# Contacts of a Helical Minibinder on a HAD Family Phosphatase from Simkania

## The target surface and the starting contacts

The binder covers a largely helical surface in which greasy side chains alternate with charged ones. Basic residues are prominent, but an acidic side chain sits among them, so position matters as much as overall charge. The target is a HAD family phosphatase from the bacterium Simkania, and the sequence used may be one domain of it. The binder is a minibinder of 93 residues. Every structure and effect described here is a computed prediction, plausible but not verified by measurement.

Target sequence: MYFRKFFLTLMTSSALFATSNTVLFDFGGVMTGEPNRVLVMNFLCESLELMPSEFEKANLEKRQAFLEHGINDLQFWLEYASKHNISLPKEWEQEFKGVLKNAIGINDEMYALVEELKSKKIPVALLSNIDKRLSTILRELDLYYPFEPCLLSCDIGAEKPDLRAYEVALNHLNTPAHQIVFFDDREENIEAAKQAGLDAILFESAAQAREELAKRNLL

Starting design: VSLEELEEFYEEVKNSKDKNAKDLIEILMELIEELIEENKDNEDLKEFFEDIKFAVDIMWEHIEEGEYDEKEALQYLAYYVIELINKLKKEEK

The two are predicted to dock like this:
């Protein structure tokens, strides 16, 4: 019983209890910065020649298409253009994906940090509060690629700071909670993670995250 | 309704910390209704302002249904204010 070894040690010198071995990240506010959603509206209105009311009305159709048929945002707009006989440049989908990435505000320094952890064979996982629609966009953009497991609240049926979200994460990671370093930018999520036994750190920056990981011999 | 009034409202939307998007939508709707009345004899401007009004009205439905969160709604609201400003600037030339 791994928990009993930790409890019974008077002076922790064991690598199993003193050495973190897994990093769990939040997505929003950690892997991303400040969103700029207007970039998406500008691109769609310009490239599809939509008036503002046409854009908002199409978003009603988009919502219904997702709810009724699971049609994601990228698929919806491609089908919208086809349905309305709008010719799109061959590069349109690639360009739209680029606009979506810019609108999300990707934190390049954090992706570089995660790639460094992966190069060192350190397990890197995600625990994110997100709805099904937005997570589908992030999957289409291949933004979850470095995380295994990728635990999304819409998939697991629990969200931070509910302790059930951390319990699900612990079950998937199959490692003692105190060996998991958890980064999240929200204080209530950090507090709940500590209650679940995680080594939780309030995220401030990629530089701060690097320092905390270095202290734990993970960088 | 003047360019200065719209520019002041734009800054209010950008710096909003105490108002939710629905409150700001109500204010914008009133401003647009004044713009429509003031320009009722200019068919191009009237049609443009009516289109923005319809878009902003649909945003209310998006917020109530949870399609737009508060931050997203504020960003789109600011965009529509800029569209009004740009349209009026274009007409001055």

Two binder helices and the loop between them make the contacts. Helix 3 lies along the target's Met51, Pro52, Ser53, Glu56, Lys57, Asn59 and Leu60. The loop and helix 4 face Glu34, Pro35, Arg37, Val38 and Met41. The starting design is the first baseline.

## Helix 3 at Ser53 and helix 4 at Met41

The first design carries D51G, on helix 3 of the binder. In the baseline, Asp51 packs against the target's Met51 and Ser53, and its side chain hydrogen-bonds to both the side chain and the backbone of Ser53. The mutation is predicted to be strongly deleterious, and the baseline stands. The model no longer settles on a reliable placement, so no new contacts can be read. A likely reason is that glycine has no side chain with which to replace the hydrogen bonds to Ser53.

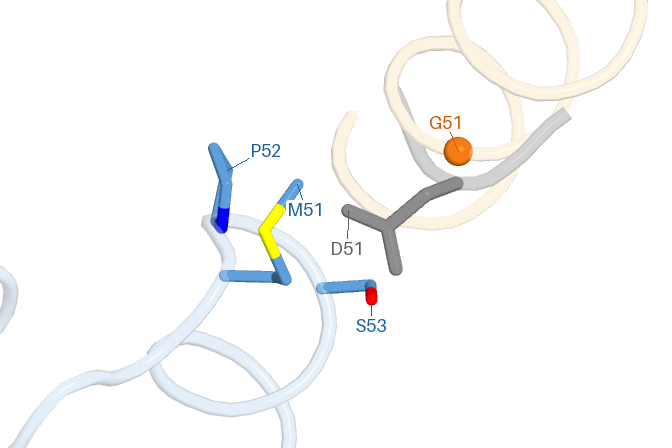
Close-up of D51G, with the old side chain in gray, the new one in orange and the target's Met51, Pro52 and Ser53 in blue. Each close-up shows one of several predicted models, with close polar atoms joined by dashes; a bond that most other predictions lack is treated as absent in the text.

The next design combines E5K + Y76L. Glu5, on helix 1, has no steady contact with the target, whereas Tyr76, on helix 4, packs on the target's Arg37, Val38 and Met41. The pair comes out ahead in the prediction and becomes the new baseline. Lys5 still touches nothing steadily, and Leu76 packs on the same three residues as the tyrosine did. Nearby, Glu67 gains a salt bridge with Arg37 and a hydrogen bond to it from its own backbone, and Tyr68 now packs on Arg37. Leucine plausibly suits the nonpolar Val38 and Met41, but the two mutations arrive together and their shares cannot be separated.

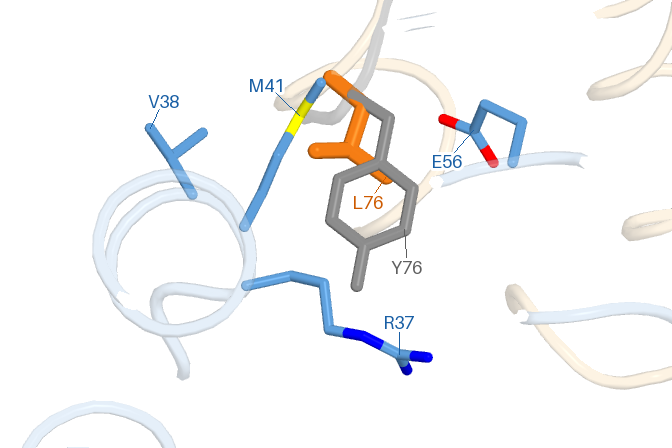
Close-up of Y76L beside the target's Arg37, Val38, Met41 and Glu56.

Position 51 is then changed again, with D51P. Asp51 still holds Ser53 through the same hydrogen bonds and packs on Met51. This mutation is also predicted to be strongly harmful, and it is not carried forward. Again no dependable placement emerges. Proline offers no polar side chain for Ser53, and it is also poorly tolerated within helices; either could contribute.

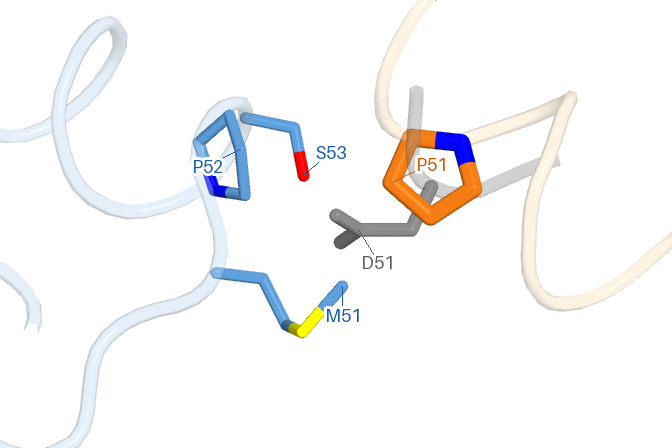
Close-up of D51P near the target's Met51, Pro52 and Ser53.

## The loop between helices 3 and 4

Y68N alters the loop. Tyr68 packs on the target's Arg37 and Glu56 and hydrogen-bonds to Glu56 and Asn59. The prediction puts this design far behind the baseline, which is retained. Asn68 makes no steady contact with the target, and the side-chain hydrogen bonds from His62 to Glu56 disappear as well. Asparagine is polar but much smaller than tyrosine and has no aromatic ring, which probably leaves it unable to cover the same ground.

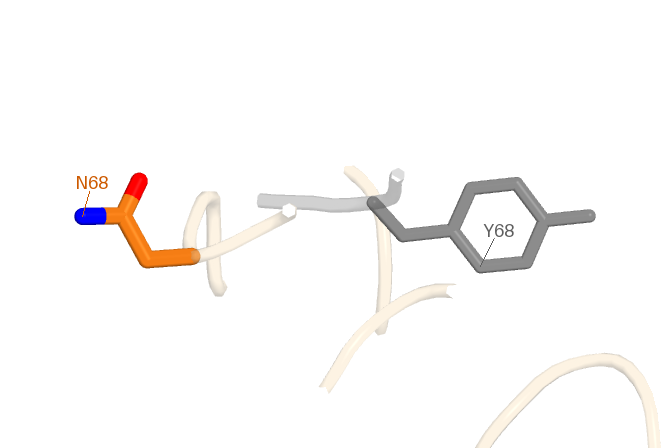
Close-up of Y68N, with the old binder laid onto the new pose and no target residue close enough to be drawn.

One residue earlier, E67Y replaces an acidic side chain that forms salt bridges with the target's Arg37, Lys62 and Arg133, while its backbone hydrogen-bonds to Arg37. The outcome is predicted to be markedly deleterious, so the baseline is unchanged. Tyr67 packs on Leu60 and Arg63, with a backbone hydrogen bond to Arg63, but the three salt bridges are gone. The likeliest explanation is charge: a neutral ring cannot balance this cluster of basic residues.

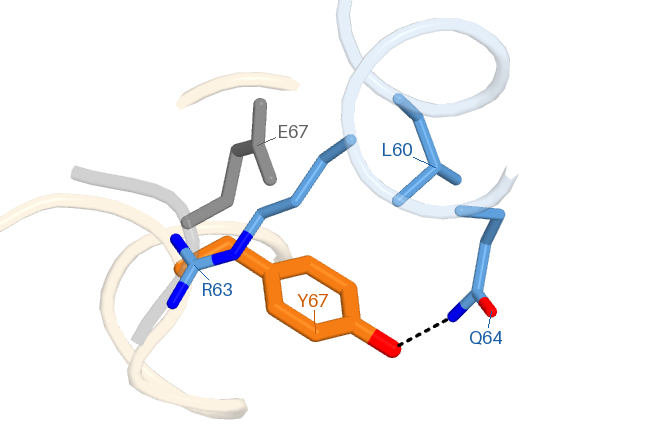
Close-up of E67Y, with the old binder laid onto the new pose and the target's Leu60, Arg63 and Gln64 drawn.

The following design, D51E + E67R, joins the loop to helix 3. Asp51 supplies the hydrogen bonds to Ser53, and Glu67 the salt bridges to Arg37, Lys62 and Arg133. Together the mutations are predicted to be very harmful, and neither is kept. The model gives no trustworthy position for either new side chain. Arginine at 67 would set positive charge against positive charge, a probable problem, while glutamate at 51 keeps the charge of aspartate but is longer. The design does not show how much each contributes.

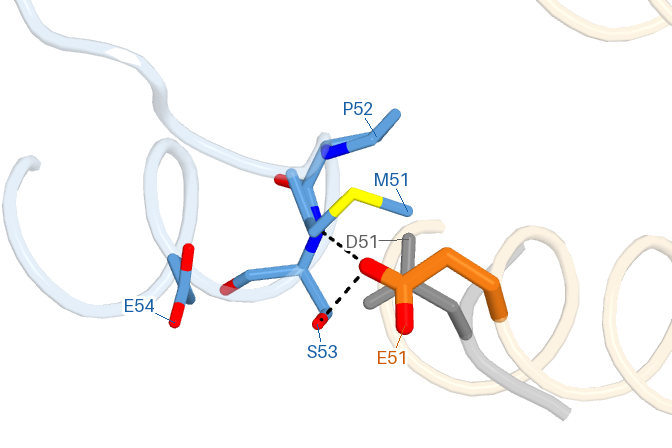
Close-up of D51E with the target's Met51, Pro52, Ser53 and Glu54.

## The middle of helix 3, facing Glu56

H62N changes a residue on helix 3 that packs on the target's Glu56, Asn59 and Leu60 and whose side chain hydrogen-bonds to the side chain and backbone of Glu56. The mutation is predicted to be beneficial, and Asn62 enters the baseline. It keeps both hydrogen bonds to Glu56, adds one to the backbone of Leu60, and still packs on Asn59 and Leu60. The Glu67 salt bridge with Arg133 is lost, so the change is not purely a gain. A compact, neutral amide appears able to satisfy several polar groups here at once.

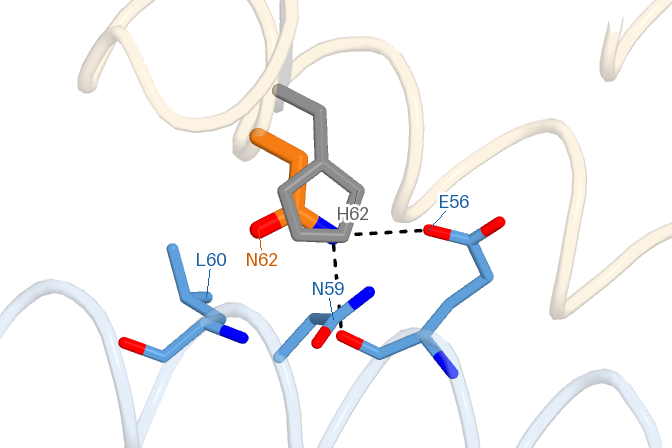
Close-up of H62N with the target's Glu56, Asn59 and Leu60.

M59Q tests the neighbouring position, where Met59 packs on the target's Glu56. The design comes out behind in the prediction, and methionine stays. Gln59 packs on the same glutamate, so the listed contacts do not explain the loss.

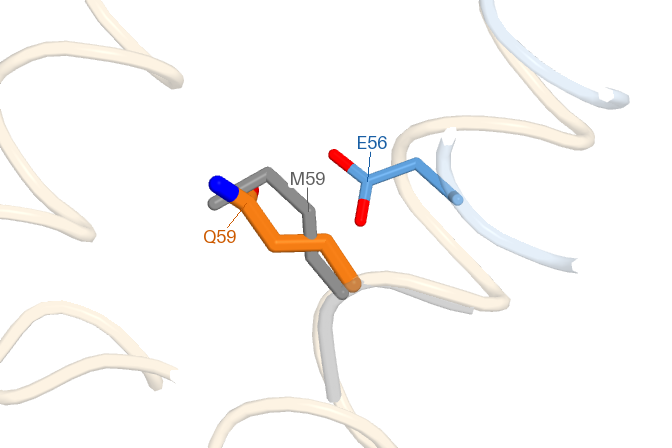
Close-up of M59Q beside the target's Glu56.

## Helix 4 and the facing side of helix 3

Y79A shortens a helix 4 side chain that packs on the target's Val38 and Met41 and hydrogen-bonds to Asn42. It is predicted to be helpful, and Ala79 joins the baseline. The alanine touches only Val38, so the model favors the design despite fewer contacts. The contacts alone do not say why.

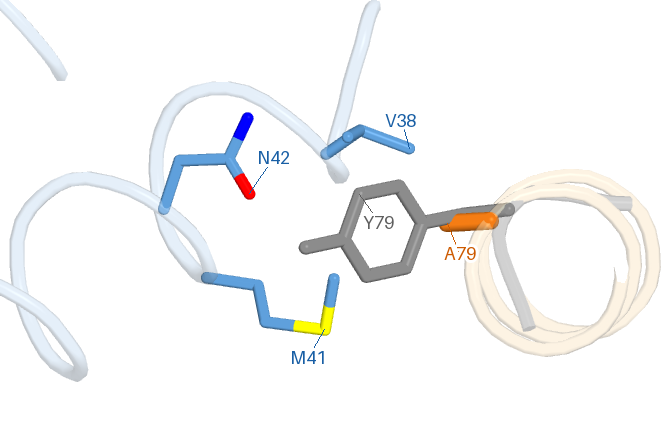
Close-up of Y79A with the target's Val38, Met41 and Asn42.

A55W + E72W places a tryptophan on each helix. Ala55 packs on the target's Pro52 and Ser53; Glu72 packs on Arg37 and forms a salt bridge with it. The combination is predicted to be severely deleterious and is set aside. No confident arrangement remains to be examined. Tryptophan is far bulkier than alanine, and at 72 it removes a charge that complements Arg37; either change, or both, may be at fault.

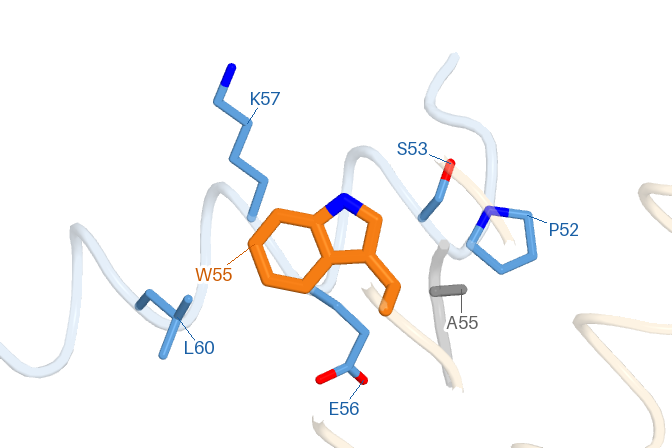
Close-up of A55W with the target's Pro52, Ser53, Glu56, Lys57 and Leu60.

With N62T the focus returns to position 62, where Asn62 hydrogen-bonds to Glu56 and to the backbone of Leu60. The mutation is predicted to be harmful, though less so than the most damaging changes, and asparagine is retained. Thr62 makes only marginal contact with Leu60. Glu65 and Glu67 gain salt bridges with Arg63, but these evidently do not compensate in the model. Threonine is polar too, so the probable cost is the loss of the amide's specific hydrogen bonds.

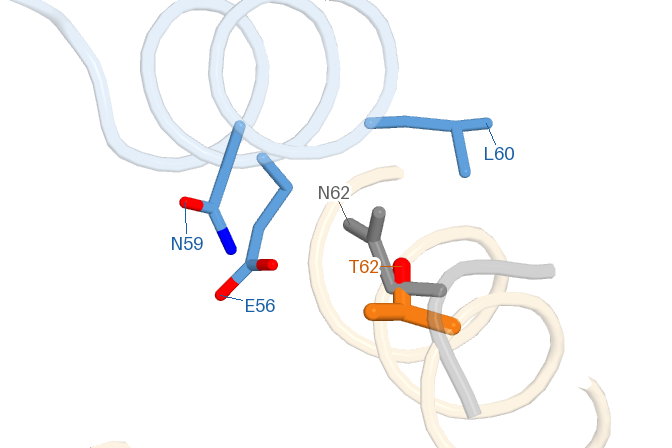
Close-up of N62T with the target's Glu56, Asn59 and Leu60.

I58N + Y80W alters both helices. Ile58 packs on the target's Glu56 and Lys57, while Tyr80 packs on Met41, Pro52 and Glu56 and hydrogen-bonds to Glu56. The pair falls far behind in the prediction, leaving the baseline as it was. Asn58 packs on Glu56 and Leu60; Trp80 keeps Met41 and Pro52 but loses both its packing on Glu56 and the hydrogen bond. That lost bond is a plausible cause, although the effect of I58N cannot be separated from it.

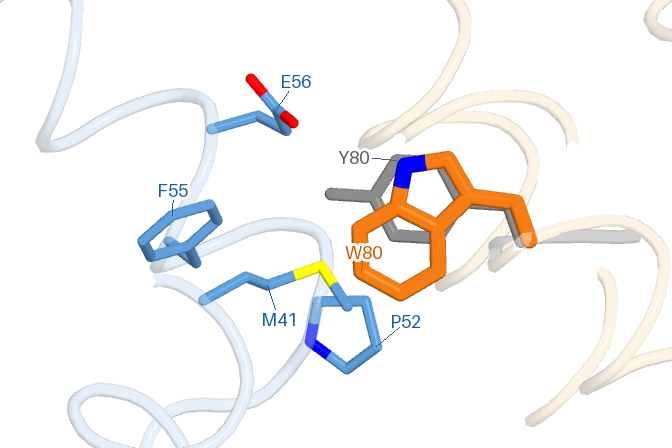
Close-up of Y80W with the target's Met41, Pro52, Phe55 and Glu56.

A55L + L76Y enlarges position 55 and restores the starting tyrosine at 76. Ala55 lies against Pro52 and Ser53, and Leu76 against Arg37, Val38 and Met41. This design is predicted to be strongly deleterious, and both baseline residues remain. The model again finds no reliable placement. Since Tyr76 is accommodated in the starting design, the added bulk at 55 is a reasonable suspect, but the pairing leaves this unproven.

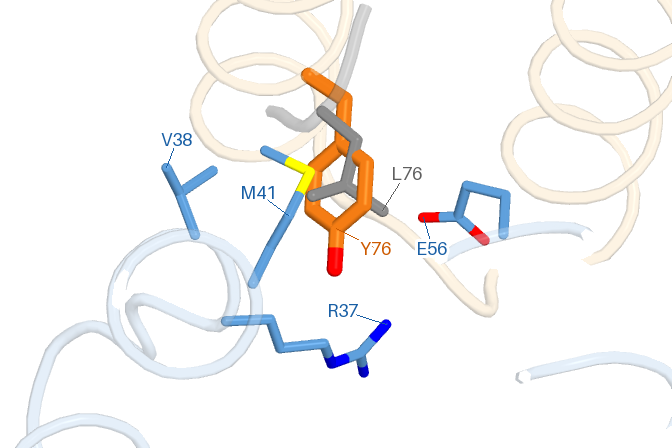
Close-up of L76Y with the target's Arg37, Val38, Met41 and Glu56.

## Helix 3 from Leu60 back to Ser53

N62E introduces a negative charge where Asn62 hydrogen-bonds to Glu56 and to the backbone of Leu60. The prediction is heavily unfavorable, and Asn62 stays. Glu62 packs on Leu60 and Arg63 and forms a salt bridge with Arg63, yet every hydrogen bond made by the asparagine is lost. Repulsion from the target's Glu56 probably outweighs the new attraction.

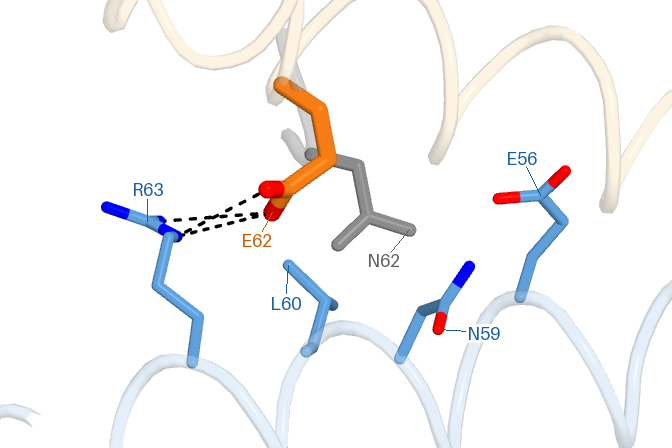
Close-up of N62E with the target's Glu56, Asn59, Leu60 and Arg63.

D51L puts a nonpolar side chain in place of Asp51, which still packs on Met51 and hydrogen-bonds to Ser53. It too is predicted to be highly deleterious and is not adopted. The binder shifts on the target: Leu51 packs on Ser53, Glu54 and Lys57, while Ile52 and Ala55 lose Pro52. Leucine can fill space but cannot hydrogen-bond through its side chain, which likely costs the anchor at Ser53.

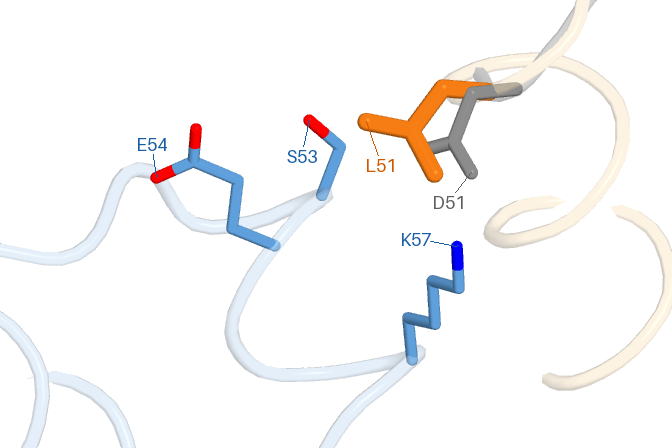
Close-up of D51L, with the old binder laid onto the new pose and the target's Ser53, Glu54 and Lys57 drawn.

## The final interface and what the target favors

The best design is therefore the baseline that emerges from Y79A. It differs from the starting design by E5K, Y76L, H62N and Y79A, and is predicted to be far better than it.

Final design: VSLEKLEEFYEEVKNSKDKNAKDLIEILMELIEELIEENKDNEDLKEFFEDIKFAVDIMWENIEEGEYDEKEALQLLAAYVIELINKLKKEEK

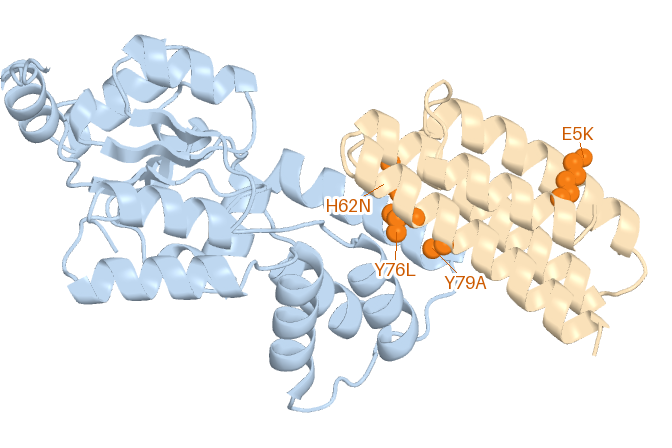
The whole final complex, with the target in pale blue, the binder in pale orange and the side chains that differ from the start as orange spheres.

The predictions favor a binder that meets this surface with matched polar groups at a few fixed points and modest side chains between them. At position 51, aspartate is the clear preference: glycine, proline and leucine each fail on their own, and glutamate fails alongside E67R. Ser53 seems to want a short, hydrogen-bonding acid. At 62, a neutral amide that reaches Glu56 and the backbone of Leu60 is favored over histidine, threonine and, above all, glutamate.

In the loop, position 67 calls for an acid facing Arg37 and Lys62; tyrosine is unfavorable there, and arginine appears so in combination. Position 68 favors tyrosine, which combines a broad ring with hydrogen bonds to Glu56 and Asn59.

Elsewhere the lessons are softer. Position 55 probably needs to stay small beside Pro52 and Ser53, though both larger residues were tested in pairs. Keeping Glu72 opposite Arg37, Ile58 near Lys57 and Tyr80 by Glu56 is prudent for the same reason. Leucine at 76 is compatible with Val38 and Met41, but its own benefit is not isolated. Alanine at 79 and methionine at 59 are favored without a clear explanation from the contacts. What the predictions advise against is bulk near Pro52, acid beside Glu56, and the loss of negative charge opposite the basic cluster. They also caution against counting contacts as a substitute for judging their quality.